# Mutating a minibinder against a Methylobacterium Hpt domain

The target was an Hpt domain-containing protein from Methylobacterium, and the sequence used may cover just one domain of it.

Target sequence: MADWPKDLDRTTHDQVTNLLGAMHARPLLLMLRGLAADLAGNTDGSLVGPDGLASIHRLKSEAGLMGFARLSAACGAFDDVHAGHGPAGSAIPELRSAIASALLIMDDLTGPADLGQASR

Starting binder, 87 residues: SIQGIINTLRDLKDRLIRYVDTLGPSPAARRIKRQLRRLQREFKRRLEGEEDEEGEGEEGRRRFRRKLHRAMRPFLIKARQIFDDNA

This is the structural model for those sequences.
């Protein structure tokens, strides 16, 4: 593996957040966090079902746009295994690890107090 | 590639539209979504007129990222303006 995806590509993340401004960027980040947290709570069986697959496909794009490169890559790997009719469960461990890491970074970016407000 | 940049801007437009949908239906929300769709089509047309520079390896990836960030900057500025104008 010549390049390892970063948990956060700061250049991409900062461009989006600075140019949109905090008023719009913060809700976008909280929406991304909600999608990631919902998937973290899914069973392996739920992830390979149609709703899980759709959510993972959406998470791939949304994570990449906000600079979460590792999470986006993990979602893409999951999609690739499913599209190739392989055992999608083989990609789940990295997906879960990438989700867990991304959620920690999102919590750092938004602060602990804001998590209570975001969950309303 | 130019197509990769166009695809990224389409995905960004779709994400911004999903954000607008969370604010609930309104005449303002409909105007913002319409203007975001128009913005993406305008950038697509402009980008389709540009010559696609092929590059491989690390230099090609750096060139793509620079081109992508250069396109995203005015797109995001205009998107924010759309939000501000319809608030």
């Amino acid at each position: 593996m010549a390049d390892w995806p970063k948990d956060l590509d700061r250049t991409t993340h900062d461009q989006v957040t600075n140019l949109l401004g905090a008023m719009h960027a913060r809700p976008l980040l909280l929406m991304l966090r909600g999608l990631a947290a919902d998937l973290a709570g899914n069973t392996d069986g739920s992830l390979v079902g149609p709703d899980g697959l759709a959510s993972i496909h959406r998470l791939k794009s949304e994570a990449g746009l906000m600079g979460f490169a590792r999470l986006s890559a993990a979602c893409g790997a999951f999609d690739d295994v499913h599209a190739g009719h392989g055992p999608a469960g083989s990609a789940i461990p990295e997906l879960r690890s990438a989700i867990a890491s991304a959620l920690l970074i999102m919590d750092d970016l938004t602060g602990p107090a804001d998590l209570g407000q975001a969950s309303r | 590639s130019i197509q990769g940049i166009i695809n990224t801007l389409r995905d960004l437009k779709d994400r911004l539209i999903r954000y607008v949908d969370t604010l609930g239906p309104s005449p303002a929300a409909r105007r913002i979504k319409r203007q975001l769709r128009r913005l993406q089509r305008e950038f697509k047309r402009r980008l389709e007129g540009e010559e696609d520079e092929e590059g491989e390896g690390e230099e090609g990836r750096r060139r793509f990222r620079r081109k992508l960030h250069r396109a995203m900057r005015p797109f995001l500025i205009k998107a924010r303006q759309i939000f501000d104008d319809n608030a």

The site was mostly helical. Target residues V16, L19, L20, L28, M31, L65 and M66 offered hydrophobic surface, alongside polar T12, Q15 and H24 and charged R58 and E62. The binder met it with helices 1 and 3.

Every structure and effect on binding below was computed, and none was measured.

## Round 1: L76A

Binder L76, in helix 3, lay against target Q15, V16, L19 and L20. Under L76A, predicted affinity fell sharply. The variant could not be placed reliably on the target. Alanine probably left too little side chain to cover this hydrophobic patch.

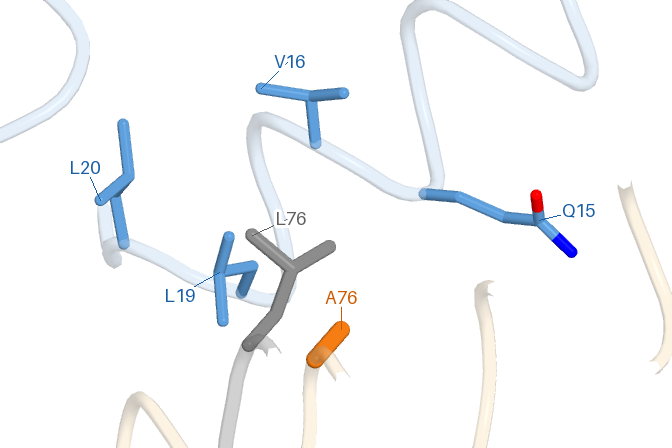
L76A beside target Q15, V16, L19 and L20, with the old side chain gray, the new one orange and target residues blue. Throughout, dashed lines are the polar contacts of just the one model drawn; some don't hold up in repeat predictions, and the text doesn't count them.

## Round 2: L76I

L76I swapped the same leucine, on the same patch, for its isomer. Our model suggested that this greatly hindered recognition of the target. Again the binding geometry was uncertain. Isoleucine is as large as leucine but branches nearer the backbone, so shape seemed to matter here.

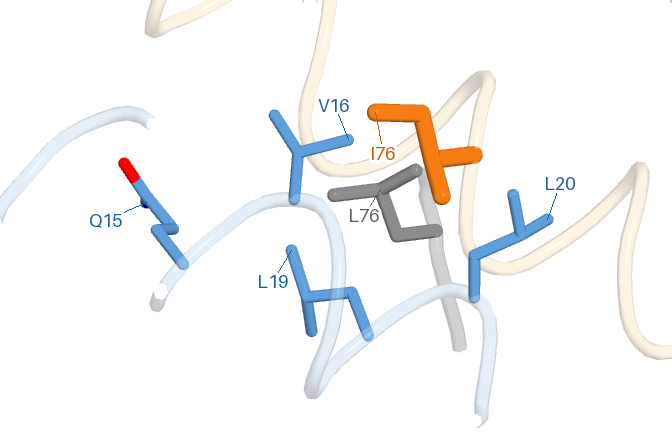
L76I beside target Q15, V16, L19 and L20.

## Round 3: H69R and M72R

In helix 3, binder H69 hydrogen-bonded to target T12 and, through a backbone bond, to Q15, while M72 only grazed Q15 and V16. The binder was altered by H69R and M72R together. Its predicted grip tightened greatly, and this became the best design so far.

R69 kept the backbone bond with Q15 and touched target T11. R72 lay along T12 and Q15, hydrogen-bonding to both, while binder R18 lost its packing against target R58. A long hydrogen-bond donor plausibly suited this polar edge better than methionine, though the round could not separate the two mutations.

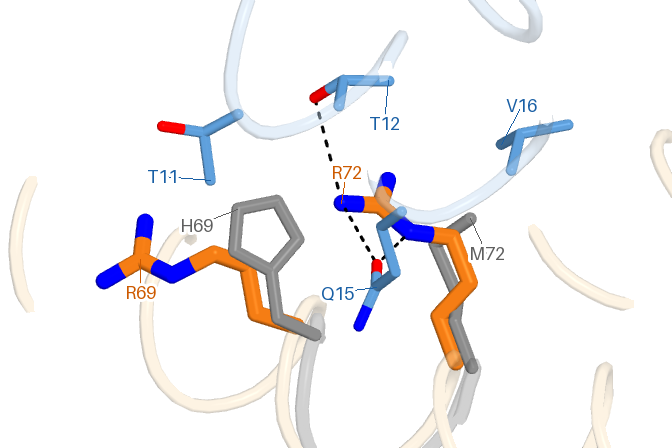
H69R and M72R beside target T11, T12, Q15 and V16.

## Round 4: R80F

Binder R80, further along helix 3, rested on target L20 and hydrogen-bonded to its backbone. After R80F, predicted affinity was far lower. No dependable binding arrangement emerged. The ring could not make that bond and may have been too bulky and rigid for the space.

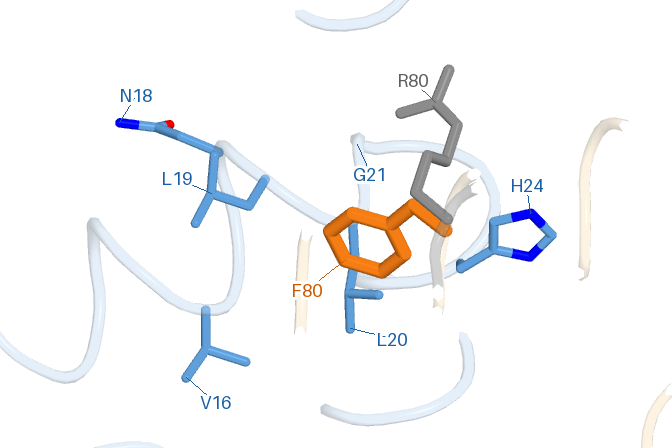
R80F, laid onto the earlier design's pose, beside target V16, N18, L19, L20, G21 and H24.

## Round 5: L76M

Binder L76 still spanned target Q15, V16, L19 and L20. Under L76M, computed affinity dropped steeply. Methionine reached only V16 and L19, and a gained contact between binder L12 and target L65 did not compensate. Leucine's forked tip apparently covered the patch better than an unbranched chain.

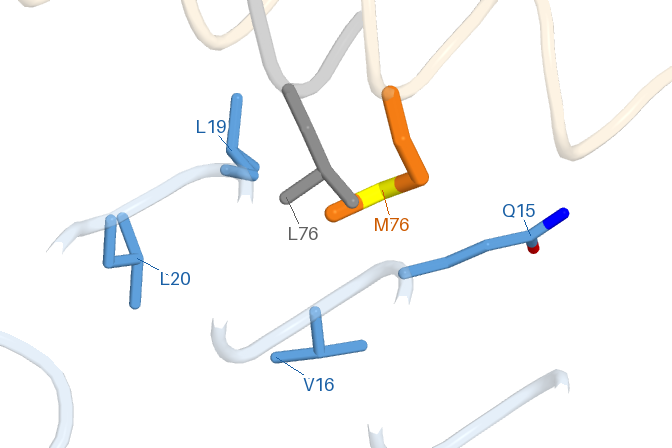
L76M beside target Q15, V16, L19 and L20.

## Round 6: T22V

Binder T22, in helix 1, touched target M31. Our model suggested that T22V strongly hindered recognition. Valine, which has a methyl in place of threonine's hydroxyl, still touched M31, so the contacts did not explain the loss.

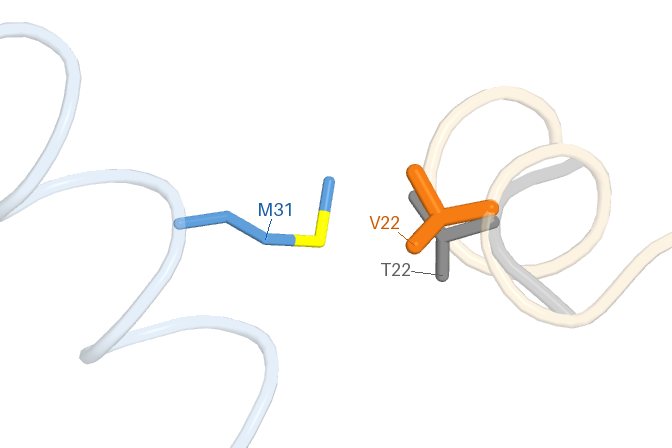
T22V beside target M31.

## Round 7: R15N

Binder R15, in helix 1, lay across target L28, E62 and L65, with a salt bridge to E62 and a hydrogen bond to the L28 backbone. The binder was altered by R15N. Its predicted grip stayed about as it was, and the mutation was not kept.

Asparagine touched only E62 and L65, and binder T22 left target M31. Binder D11, L12 and R18 gained contacts with target S61, L65 and R58, respectively. Arginine's polar bonds thus seemed dispensable, or were offset by these gains.

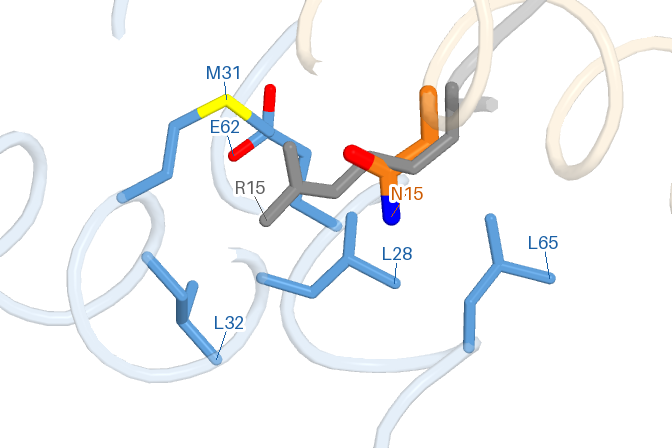
R15N beside target L28, M31, L32, E62 and L65.

## Round 8: R80L

R80L replaced the arginine that leaned on target L20 and bonded to its backbone. After this mutation, predicted affinity was much lower. The model found no convincing placement for the binder. Leucine might seem a natural partner for L20, but its shorter, branched side chain may have lacked the necessary reach and flexibility.

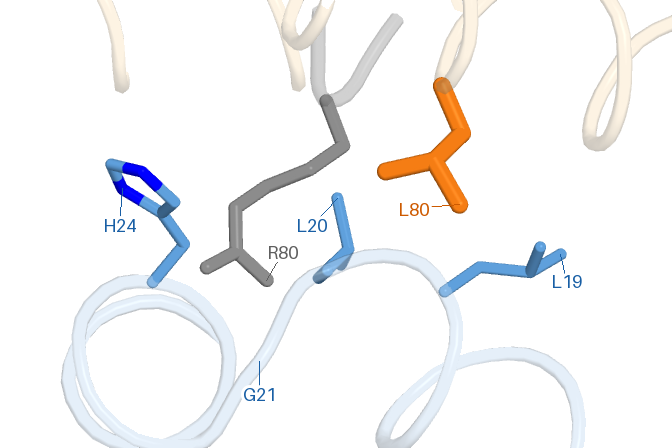
R80L beside target L19, L20, G21 and H24.

## Round 9: T22M

Binder T22 had target M31 as its only partner. Under T22M, predicted affinity moved downward. Methionine kept that contact and added none. Extra hydrophobic length brought no evident benefit, but the reason for the decline was unclear.

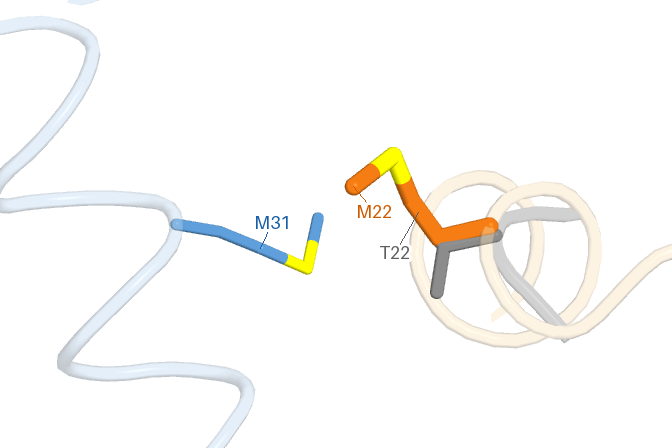
T22M beside target M31.

## Round 10: R15M

Binder R15 bonded to target E62 and the L28 backbone while lying against L65. Our model suggested that R15M enhanced recognition. It joined R69 and R72 in the best design so far.

Methionine nestled against target L28, E62, L65 and M66. Binder L12 gained contact with L65, and binder R18 with M31 and R58. In helix 3, R72 lost its bond to target T12, L76 its contact with Q15, and R80 its bond to the L20 backbone. The surroundings of position 15 were largely hydrophobic, so a flexible nonpolar chain probably fitted better than a charged one, and covered more than asparagine had.

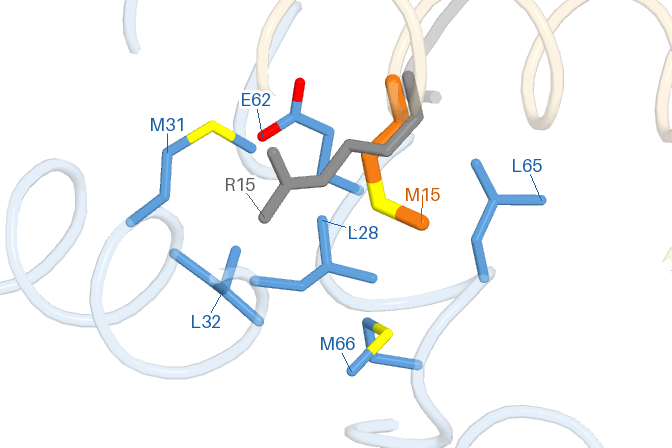
R15M beside target L28, M31, L32, E62, L65 and M66.

## Round 11: R80K

Binder R80 now rested on target L20 without a hydrogen bond. The binder was altered by R80K. Its modelled grip was essentially unchanged, and arginine stayed. Lysine also rested on L20, suggesting that another long, flexible chain could do the same job.

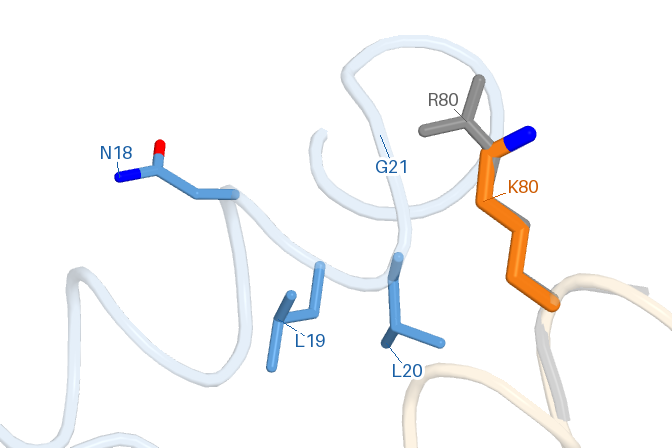
R80K beside target N18, L19, L20 and G21.

## Round 12: M15W and Y19W

Binder M15 contacted target L28, E62, L65 and M66. One helical turn away, Y19 lay against target H24, P27, L28 and M31 and hydrogen-bonded to H24. After M15W and Y19W together, predicted affinity was lower.

W15 kept methionine's partners, but W19 held only P27 and L28. Binder T22 lost target M31, while L76 regained Q15. The large rings may have crowded helix 1 out of position, though neither could be blamed individually.

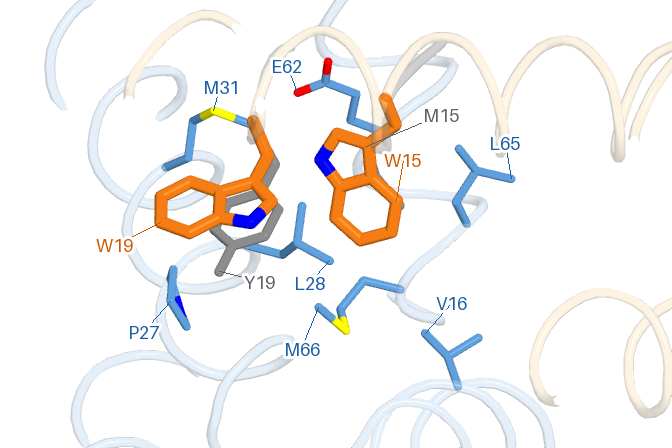
M15W and Y19W beside target V16, P27, L28, M31, E62, L65 and M66.

## Round 13: R65A

Binder R65, in helix 3, had formed a salt bridge with target D9 in the starting design but no longer had a steady partner. Under R65A, predicted affinity hardly moved, and the mutation was not adopted. Alanine made no lasting contact either, consistent with a position outside the working interface.

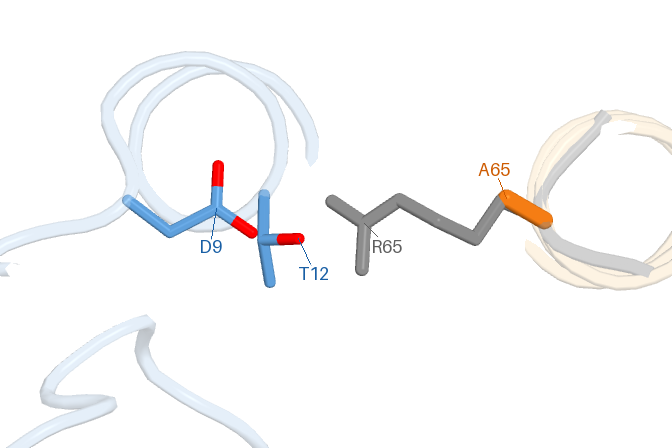
R65A beside target D9 and T12.

## Round 14: L16Q

Binder L16, in helix 1, only brushed target L20 and L28. Our model suggested that L16Q left recognition much the same, so leucine stayed.

Glutamine settled against L28. Binder Y19 lost its hydrogen bond and contact with target H24, which bonded to binder D84 instead. Binder T22 lost M31 and L76 regained Q15. These exchanges may have roughly cancelled.

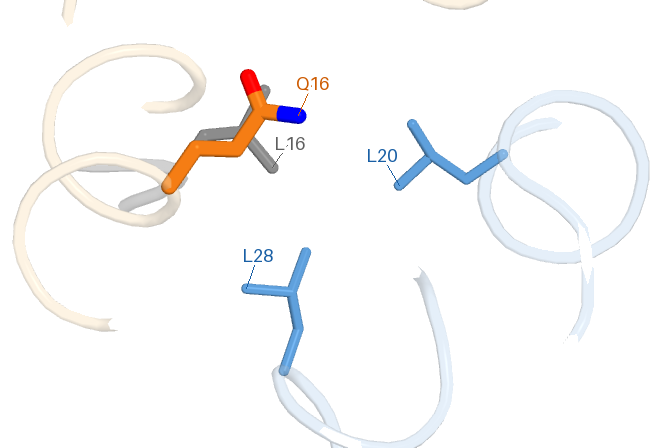
L16Q beside target L20 and L28.

## Round 15: R80M

Binder R80 touched only target L20. The binder was altered by R80M. Its predicted grip remained about the same, and the mutation was not carried forward.

Methionine touched L20 and H24, while binder R72 gained target V16 and L76 lost L20. Positive charge therefore seemed unnecessary here, and the tolerated residues shared a long, flexible chain. However, phenylalanine and leucine had been tried before R15M, when R80 still had its hydrogen bond, so the comparison was imperfect.

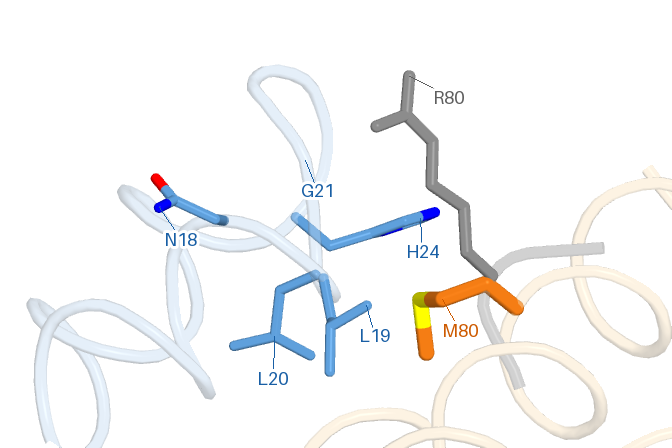
R80M beside target N18, L19, L20, G21 and H24.

## Round 16: L12I and L76T

Binder L12, in helix 1, touched target L65, and L76 covered target V16, L19 and L20. After L12I and L76T together, computed affinity was far lower.

I12 still touched L65, but T76 retained only L19, and binder R69 lost its backbone bond with Q15. Given the earlier results at position 76, the small, polar threonine was the likelier cause, although L12I was not tested alone.

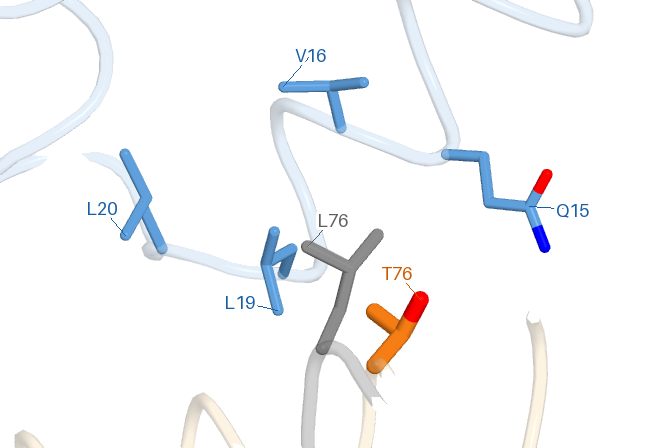
L76T beside target Q15, V16, L19 and L20.

## Round 17: T22L and R73Q

Binder T22 touched target M31, and R73, in helix 3, leaned on target L19. Under T22L and R73Q together, predicted affinity stayed about level, and neither was kept.

Both new residues retained those partners. Glutamine's methylenes could plausibly stand in for arginine's against L19. Why leucine passed at position 22, unlike valine and methionine earlier, was unclear, and the accompanying mutation could have masked an effect.

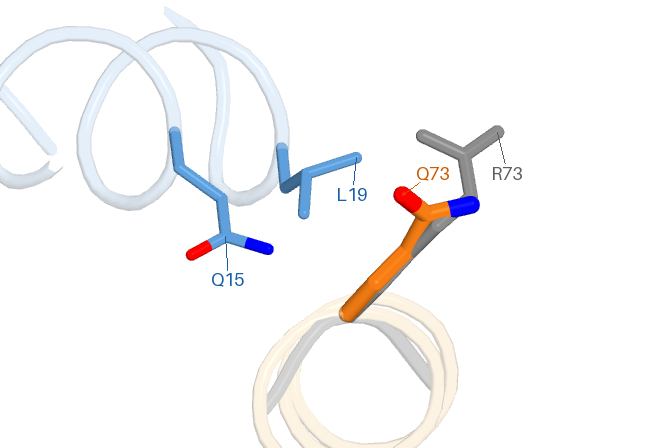
R73Q beside target Q15 and L19.

## Round 18: R69H

Binder R69 made a backbone hydrogen bond with target Q15, and R69H restored the starting residue. Our model suggested that this had little effect on recognition, and arginine stayed.

Histidine kept the bond and also lay against Q15, as did binder L76. A bond through the backbone can survive a change of side chain. The result pointed to M72R as the main source of the round 3 gain, though R15M had been added since.

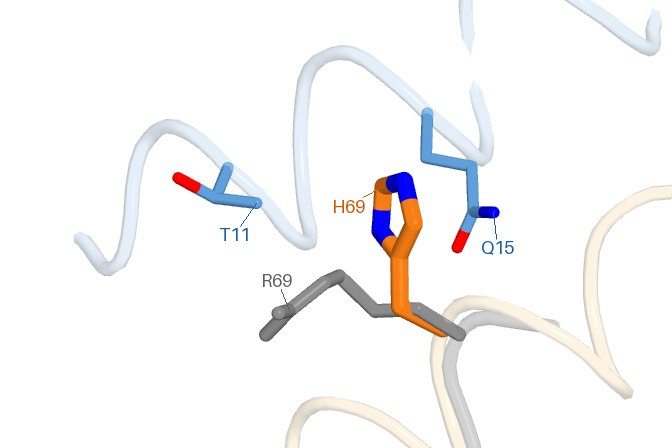
R69H beside target T11 and Q15.

## The final design

The best design overall came from round 10 and carried R15M, H69R and M72R. It was predicted to bind far better than the starting binder, with a confidently modelled interface.

Final sequence: SIQGIINTLRDLKDMLIRYVDTLGPSPAARRIKRQLRRLQREFKRRLEGEEDEEGEGEEGRRRFRRKLRRARRPFLIKARQIFDDNA

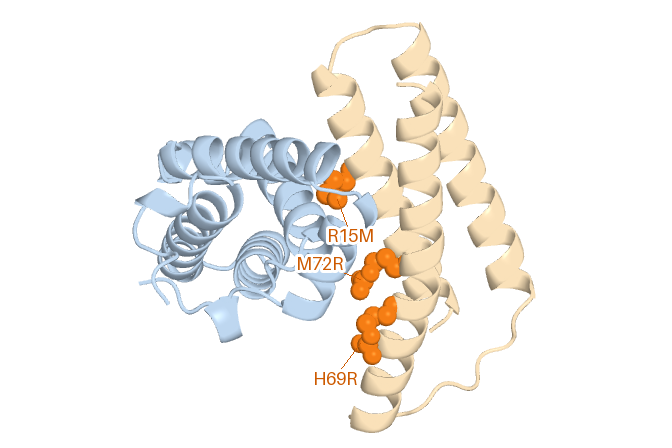
The final complex, with the target pale blue, the binder pale orange and side chains that differ from the start as orange spheres.

## What this target wants from a binder

In helix 3, the predictions favored leucine at binder position 76, covering target V16, L19 and L20. They favored arginine at 72, hydrogen-bonding to target Q15, while 69 accepted arginine or histidine. Position 80, beside target L20, accepted long, flexible arginine, lysine or methionine. Binder R73 and I77 against target L19, and F83 against H24, completed this side, though I77 and F83 were never varied.

In helix 1, the predictions favored methionine at 15, among target L28, E62, L65 and M66. Around it, binder D11 and L12 met target L65, R18 formed a salt bridge with E62 despite the nearby positive R58, and Y19 covered H24, P27, L28 and M31. Threonine remained the safest choice at 22, next to target M31.

The predictions argued against replacing binder L76, even with similar hydrophobic residues. They also disfavored phenylalanine or leucine at 80, valine or methionine at 22, and paired tryptophans at 15 and 19. Adding hydrophobic bulk was no general route to better predicted binding, which seemed to depend on matching each side chain's shape to its patch of the target.